A phenylalanine on one of the target's helices offered its ring to the binder, near the middle of a site lined with aliphatic side chains, tyrosines and a partly acidic loop. The target was a TipAS antibiotic-recognition domain-containing protein from Eubacteriales, possibly a single domain of it, and the binder was a helical miniprotein of 89 residues. All structures here were predicted, and every verdict on binding was computed from them rather than measured.

Target sequence: MKGIVEQTELLTKHLTADLSRDTASPEVQEAVSNLIAFCEENNKGIDMGENYWPFTAESYQSNPIYIEVNDRKYGVGASKFIGNAIKEYIDRR

Starting binder: DRKIEGLREAVRPVVVALRSGSPSEIRGGILFFAKSVAYLFGDDPEIVKIAYEILREAIEKYGGDLSDEEYKEALEFFKEALEEYLASQ

Computed backbone of the complex, before any changes:
């Protein structure tokens, strides 16, 4: 079985497959929902508080090391794309 | 250093949670920080050591209402979470 980090990277690669897509589109939102569900399952039902995902979105959008690492892995602009997709997901629930 | 700056930004959810006193927000902040370390840097012993120092400093500065036992439990929770993320690779 793949490790947590490895599976997270696979889900993130799928999410970022086409950075020209609208982060609000059904395809992107399905991909981000899968990433979020996997993370929540890994935490085994521990209540993570209300700020976990908002801080996650913020980090992808503006933390320099998040941007550097994720843009290198998934393409220029990928980190902000991921953060925007997470924020859209949060805002819709 | 950009890595250290990024880690200090990533510990901010713990700082916010300590001000609230909410156990669930503190656990969430620690999980977020552990995930950030593992996801961004993997099993890099130097980064892990720095991350531990950053977390310890944040709890010492902002966790004034925590008992010594609660402080140790928070550090152990971080260690366990980080080890779980790294060991499943």
């Amino acid at each position: 079985m793949k490790g947590i980090v490895e599976q997270t990277e696979l889900l993130t690669k799928h999410l970022t497959a086409d950075l020209s897509r609208d982060t609000a589109s059904p395809e992107v939102q399905e991909a981000v929902s899968n990433l979020i569900a996997f993370c929540e399952e890994n935490n085994k039902g521990i209540d993570m508080g209300e700020n976990y995902w908002p801080f996650t979105a913020e980090s992808y959008q503006s933390n320099p090391i998040y941007i550097e690492v994720n843009d290198r892995k998934y393409g220029v602009g990928a980190s902000k794309f991921i953060g925007n997709a997470i924020k859209e997901y949060i805002d819709r629930r | 250093d950009r890595k250290i700056e990024g880690l200090r930004e990533a510990v901010r959810p713990v700082v916010v949670a300590l001000r609230s006193g909410s156990p669930s927000e503190i656990r969430g902040g620690i999980l977020f920080f552990a995930k950030s370390v593992a996801y961004l840097f993997g099993d890099d012993p130097e980064i892990v050591k720095i991350a531990y120092e950053i977390l310890r400093e944040a709890i010492e500065k902002y966790g004034g209402d925590l008992s010594d036992e609660e402080y140790k439990e928070a550090l152990e929770f971080f260690k366990e979470a980080l080890e779980e993320y790294l060991a499943s690779q």

The ring belonged to target Phe55, and binder Pro13, Val16 and Phe32 gathered around it. The binder's first two helices made most of the contacts, with help from the fourth. Each step was compared with the parent sequence, the best design up to that point.

The first step changed binder arginine 2 to glutamine and glutamate 25 to glutamine. Predicted binding was sharply reduced. Arg2 had formed a salt bridge with target Glu68, while Glu25 had hydrogen-bonded to target Asn51 and the backbone of Glu50. Both edits removed a charge, but the variant could not be placed reliably on the target, and neither could be blamed alone.

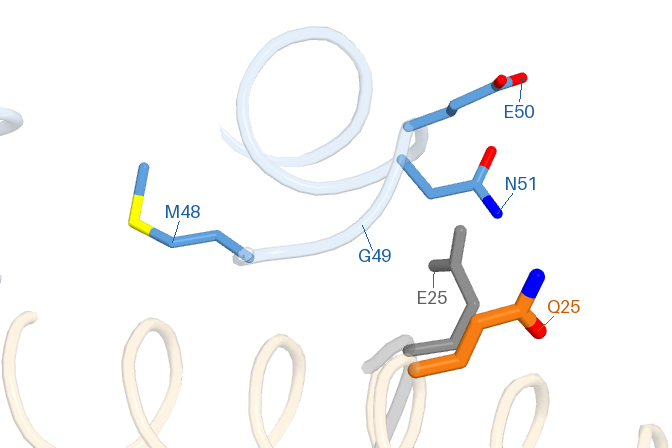
Glutamate 25 to glutamine near target Met48, Gly49, Glu50 and Asn51, with the variant laid onto the earlier pose, the old side chain gray, the new one orange and target residues blue. Each close-up shows one of several predicted models, with close polar atoms joined by dashes; the description keeps to bonds found in a majority of the models.

Next came glutamate 9 to tyrosine, leucine 31 to tryptophan and phenylalanine 77 to leucine. This variant ranked far worse. Binder Leu31 had rested against target Asn43 and Met48, Phe77 had met Ile46, and Glu9 had only grazed Asn63. A bulky indole beside a shortened neighbor may have spoiled the fit, although the binding arrangement was too uncertain to tell.

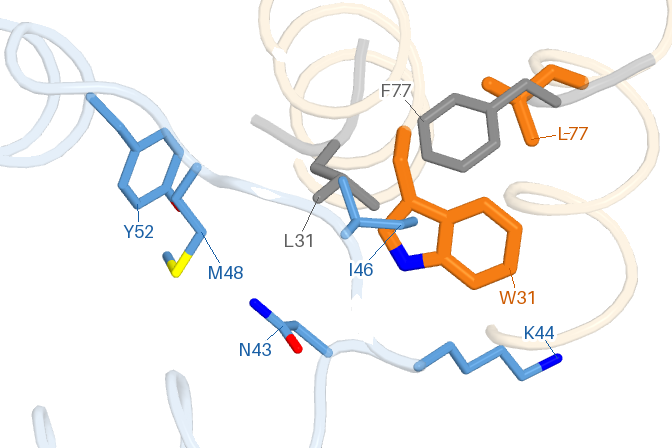
Leucine 31 to tryptophan and phenylalanine 77 to leucine, with target Asn43, Lys44, Ile46, Met48 and Tyr52.

With glycine 6 to alanine, arginine 27 to valine and alanine 38 to methionine, predicted affinity decreased steeply. Gly6, in the binder's first helix, had made a backbone hydrogen bond to target Asn63; alanine pressed against Ile65 instead. The other two positions had little contact before or after. Binder Phe77 also lost target Ile46, and Tyr85 its hydrogen bond to Asn43, suggesting a small shift of the whole binder.

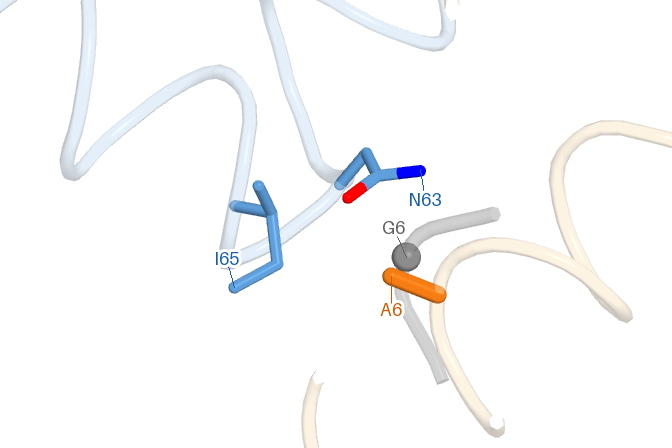
Glycine 6 to alanine beside target Asn63 and Ile65.

A single edit followed, arginine 2 to isoleucine, and predicted binding was improved. The salt bridge with target Glu68 gave way to packing against Pro64 and Ile65, and binder Leu40 also reached Ile65. Exposed salt bridges often contribute little because water competes for both charges, so covering this nonpolar patch was plausibly the better trade. The variant became the parent sequence.

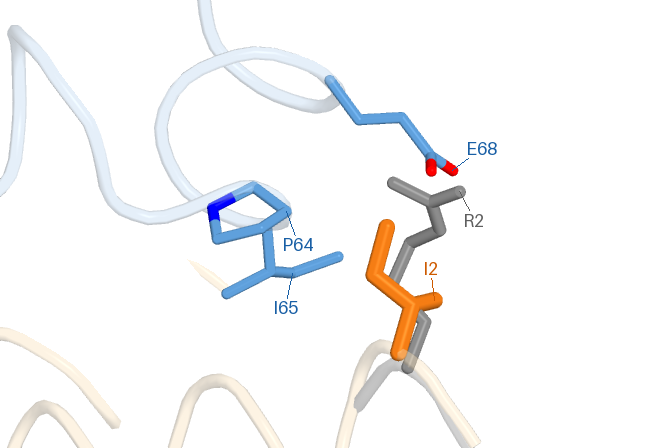
Arginine 2 to isoleucine with target Pro64, Ile65 and Glu68.

Glycine 6 to serine, made alone, was predicted to bind much more weakly. Serine hydrogen-bonded to target Asn63 and touched Ile65, but the backbone bond disappeared. Farther away, binder Tyr39 lost target Thr8 and Tyr85 lost Ile4. Glycine lets a helix approach its partner unusually closely, and even a small side chain may have acted as a wedge.

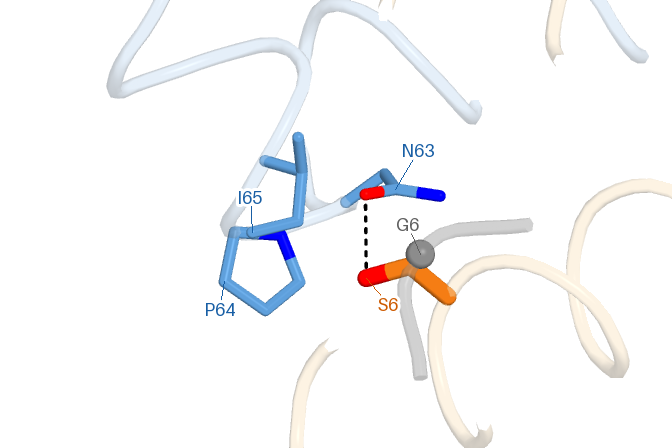
Glycine 6 to serine with target Asn63, Pro64 and Ile65.

When glycine 6 to serine was paired with serine 24 to arginine, the design underperformed badly in silico. Arg24, in the second helix, added salt bridges to target Asp47 and Glu50, a chemically natural match for that loop. Ser6 even kept the backbone bond to Asn63, so losing that bond could not be the whole problem with serine. It still met Ile65, and binder contacts with target Thr8, Asn43 and Ile46 were lost.

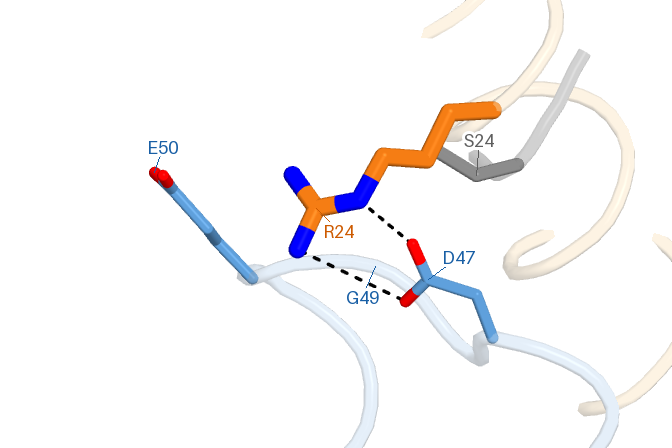
Serine 24 to arginine with target Asp47, Gly49 and Glu50.

At the binder's C terminus, glutamine 89 to leucine decreased predicted affinity. Glutamine had held no steady contact in the parent sequence, whereas leucine packed against target Val5, and neighboring Ser88 met Ile4. These added contacts did not explain the decline.

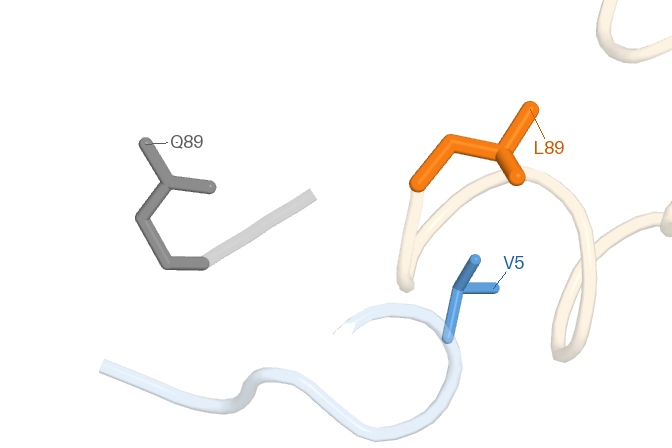
Glutamine 89 to leucine near target Val5, with the old binder laid onto the new pose.

Alanine 10 to leucine ranked worse. One helical turn from Gly6, alanine had scarcely brushed target Asn63. Leucine reached Tyr66, but Gly6 lost its backbone bond, and contacts with target Thr8 and Ile4 disappeared. Extra bulk on this face probably hindered the helix's close approach.

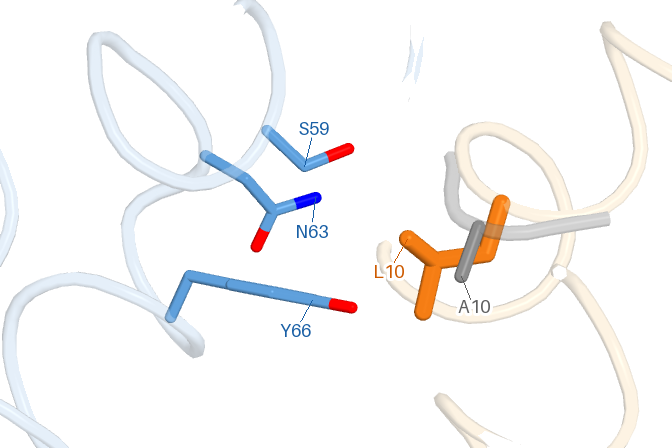
Alanine 10 to leucine with target Ser59, Asn63 and Tyr66.

Another step combined glycine 6 to serine, leucine 7 to isoleucine and glutamate 84 to aspartate. Predicted binding was greatly reduced. Ser6 exchanged the bond to target Asn63 for contact with Ile65, and binder Ile2 lost Pro64. The shorter Asp84 no longer bridged to target Lys44, while position 7 made no steady contact either way. Serine alone had already produced a large loss, leaving the other edits' effects unclear.

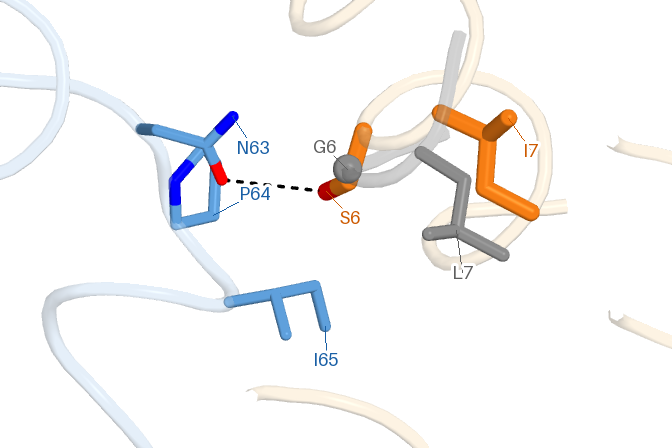
Glycine 6 to serine and leucine 7 to isoleucine, with target Asn63, Pro64 and Ile65.

After glycine 6 to arginine, glutamate 9 to phenylalanine and alanine 38 to leucine, the binder was predicted to bind far more weakly. It also adopted a different pose. Positions 6 and 9 both left target Asn63: Arg6 met Phe55 and Glu58, while Phe9 lay against Tyr52, Phe55 and Thr56. Leu38 found no steady partner. The large side chains may have been incompatible with the original seating.

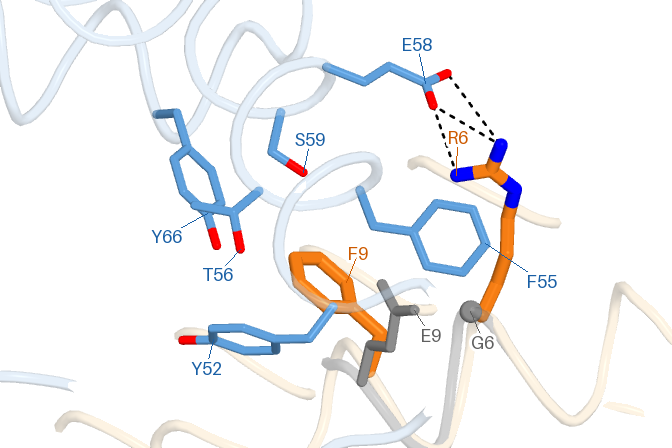
Glutamate 9 to phenylalanine and glycine 6 to arginine near target Tyr52, Phe55, Thr56, Glu58, Ser59 and Tyr66, with the old binder laid onto the new pose.

Isoleucine 2 to leucine, serine 24 to alanine and phenylalanine 77 to tyrosine together lowered predicted affinity substantially. Leu2 still covered target Pro64 and Ile65, and Ala24 still touched Asp47. Tyr77, however, had almost no contact with Ile46, and binder Glu84 lost its salt bridge to Lys44. The added hydroxyl may have suited this nonpolar contact poorly, but it was not tested separately.

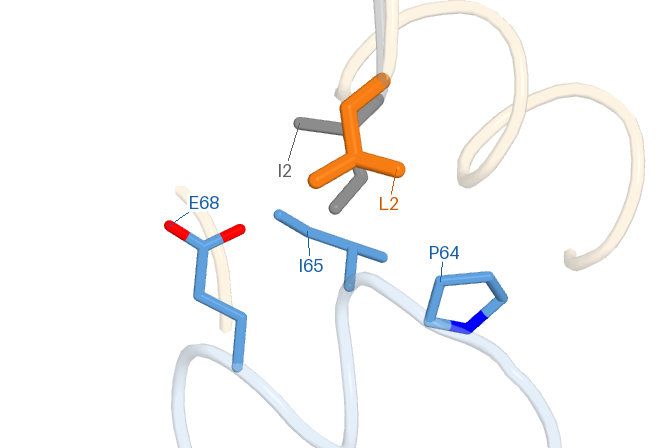
Isoleucine 2 to leucine with target Pro64, Ile65 and Glu68.

A variant carrying glycine 6 to serine, leucine 75 to valine and glutamate 84 to aspartate ranked far below the parent sequence. Position 75 had no steady target contact, and this time Asp84 kept the salt bridge to Lys44. Ser6 again sat against target Ile65 without the bond to Asn63, making it the likeliest cause.

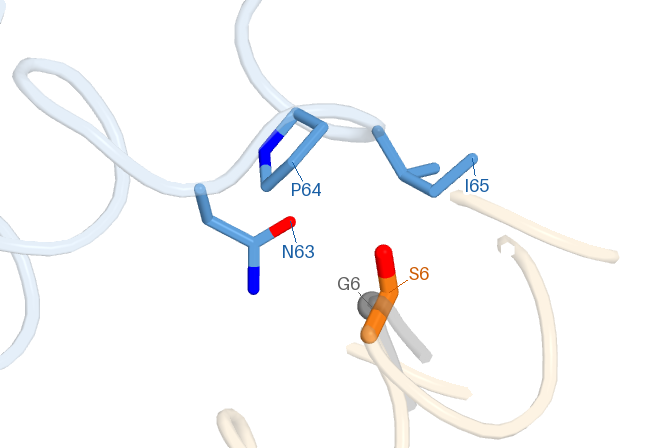
Glycine 6 to serine beside target Asn63, Pro64 and Ile65.

Alanine 81 to isoleucine, in the fourth helix, underperformed in silico. Neither residue made steady contact with the target, yet binder Ile2 lost target Ile65 while Ser88 gained Ile4. The larger, branched side chain may have disturbed the binder's own packing, though the contacts did not establish this.

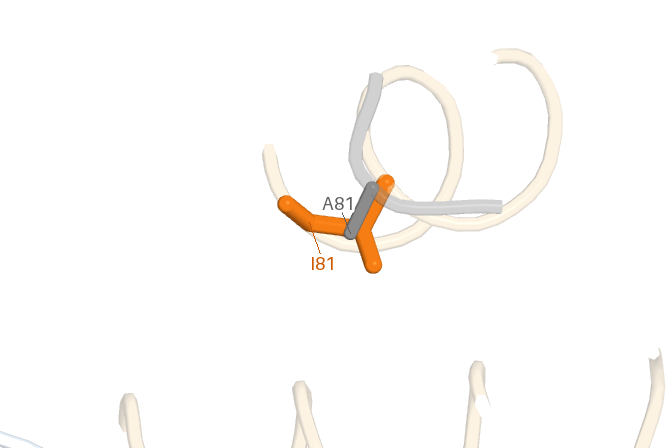
Alanine 81 to isoleucine, with no target residue close enough to be drawn.

With glutamate 25 to aspartate and tyrosine 39 to methionine, predicted affinity increased. Asp25 kept the hydrogen bond to the backbone of target Glu50 and, though it gave up Gly49 and Asn51, avoided the close approach of like charges that Glu25 had made with Glu50. Tyr39 had packed against target Thr8; flexible methionine covered both Thr8 and Val5 and made a backbone hydrogen bond to Lys73. Either edit could have helped, and both entered the parent sequence.

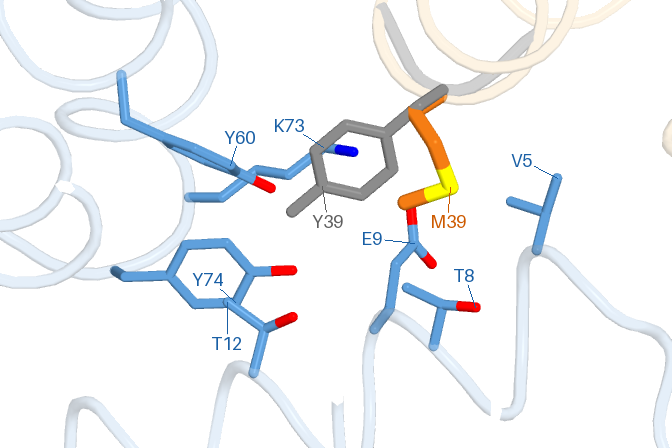
Tyrosine 39 to methionine with target Val5, Thr8, Glu9, Thr12, Tyr60, Lys73 and Tyr74.

Proline 13 to alanine, arginine 19 to lysine and glycine 42 to proline gave a design predicted to bind more tightly. Ala13 packed against target Phe55 as proline had, and positions 19 and 42 made no steady contact before or after. The gain may have arisen within the binder, since alanine favors a regular helix and proline can stiffen a loop. All three edits were carried forward, their individual shares unresolved.

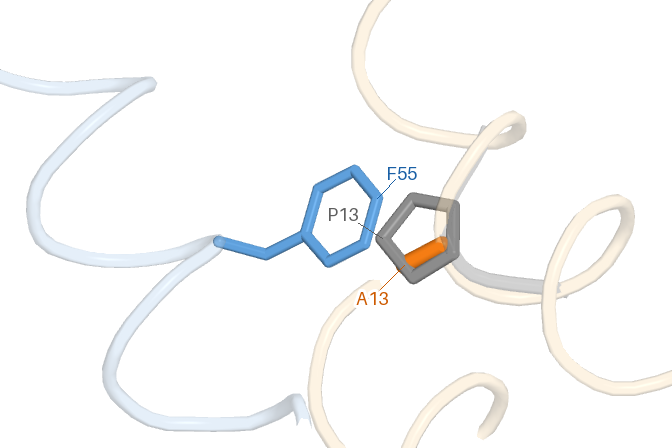
Proline 13 to alanine beside target Phe55.

Changing methionine 39 to tyrosine made the design rank far worse. Tyrosine kept target Thr8 but missed Val5. The binder's tail gained contacts, yet Ile2 lost target Glu68, Leu31 lost Asn43 and Tyr85 lost Ile4. This isolated edit showed that the predictions preferred methionine here, probably because it fitted the target's first helix better than a rigid ring.

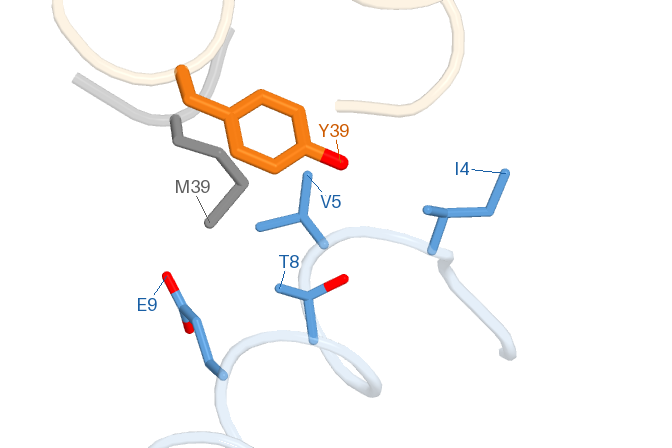
Methionine 39 to tyrosine with target Ile4, Val5, Thr8 and Glu9.

The best design overall therefore carried Ile2, Ala13, Lys19, Asp25, Met39 and Pro42. It ranked far better than the starting binder, and its interface was predicted with confidence.

Final binder: DIKIEGLREAVRAVVVALKSGSPSDIRGGILFFAKSVAMLFPDDPEIVKIAYEILREAIEKYGGDLSDEEYKEALEFFKEALEEYLASQ

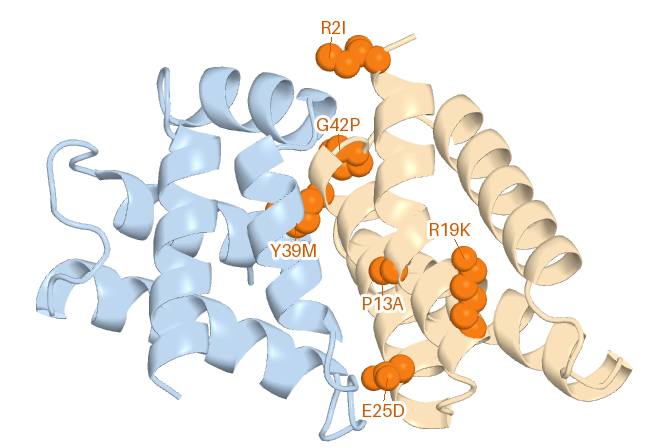
The whole final complex, with the target pale blue, the binder pale orange and side chains that differ from the start shown as orange spheres.

For this target, the predictions favored a close-fitting, largely nonpolar face. The clearest preferences were binder Ile2 over target Pro64 and Ile65, Gly6 against Asn63, a small Ala10 one turn along, and Met39 on Val5 and Thr8. Binder Arg12, Ala13, Val16 and Phe32 surrounded target Phe55, while Leu40 and Phe41 covered Ile65, and Leu31, Phe77 and Tyr85 met Asn43, Ile46 and Ile4 respectively. Polar support came from binder Asp25 at the backbone of target Glu50 and Ser36 at Tyr66, though these supporting positions were not tested singly.

The predictions disfavored every design with a side chain at binder position 6, as well as extra bulk at 10 or 81, tyrosine at 39 and leucine at 89. New contacts, even salt bridges, did not make up for an apparently poorer seating of the helices.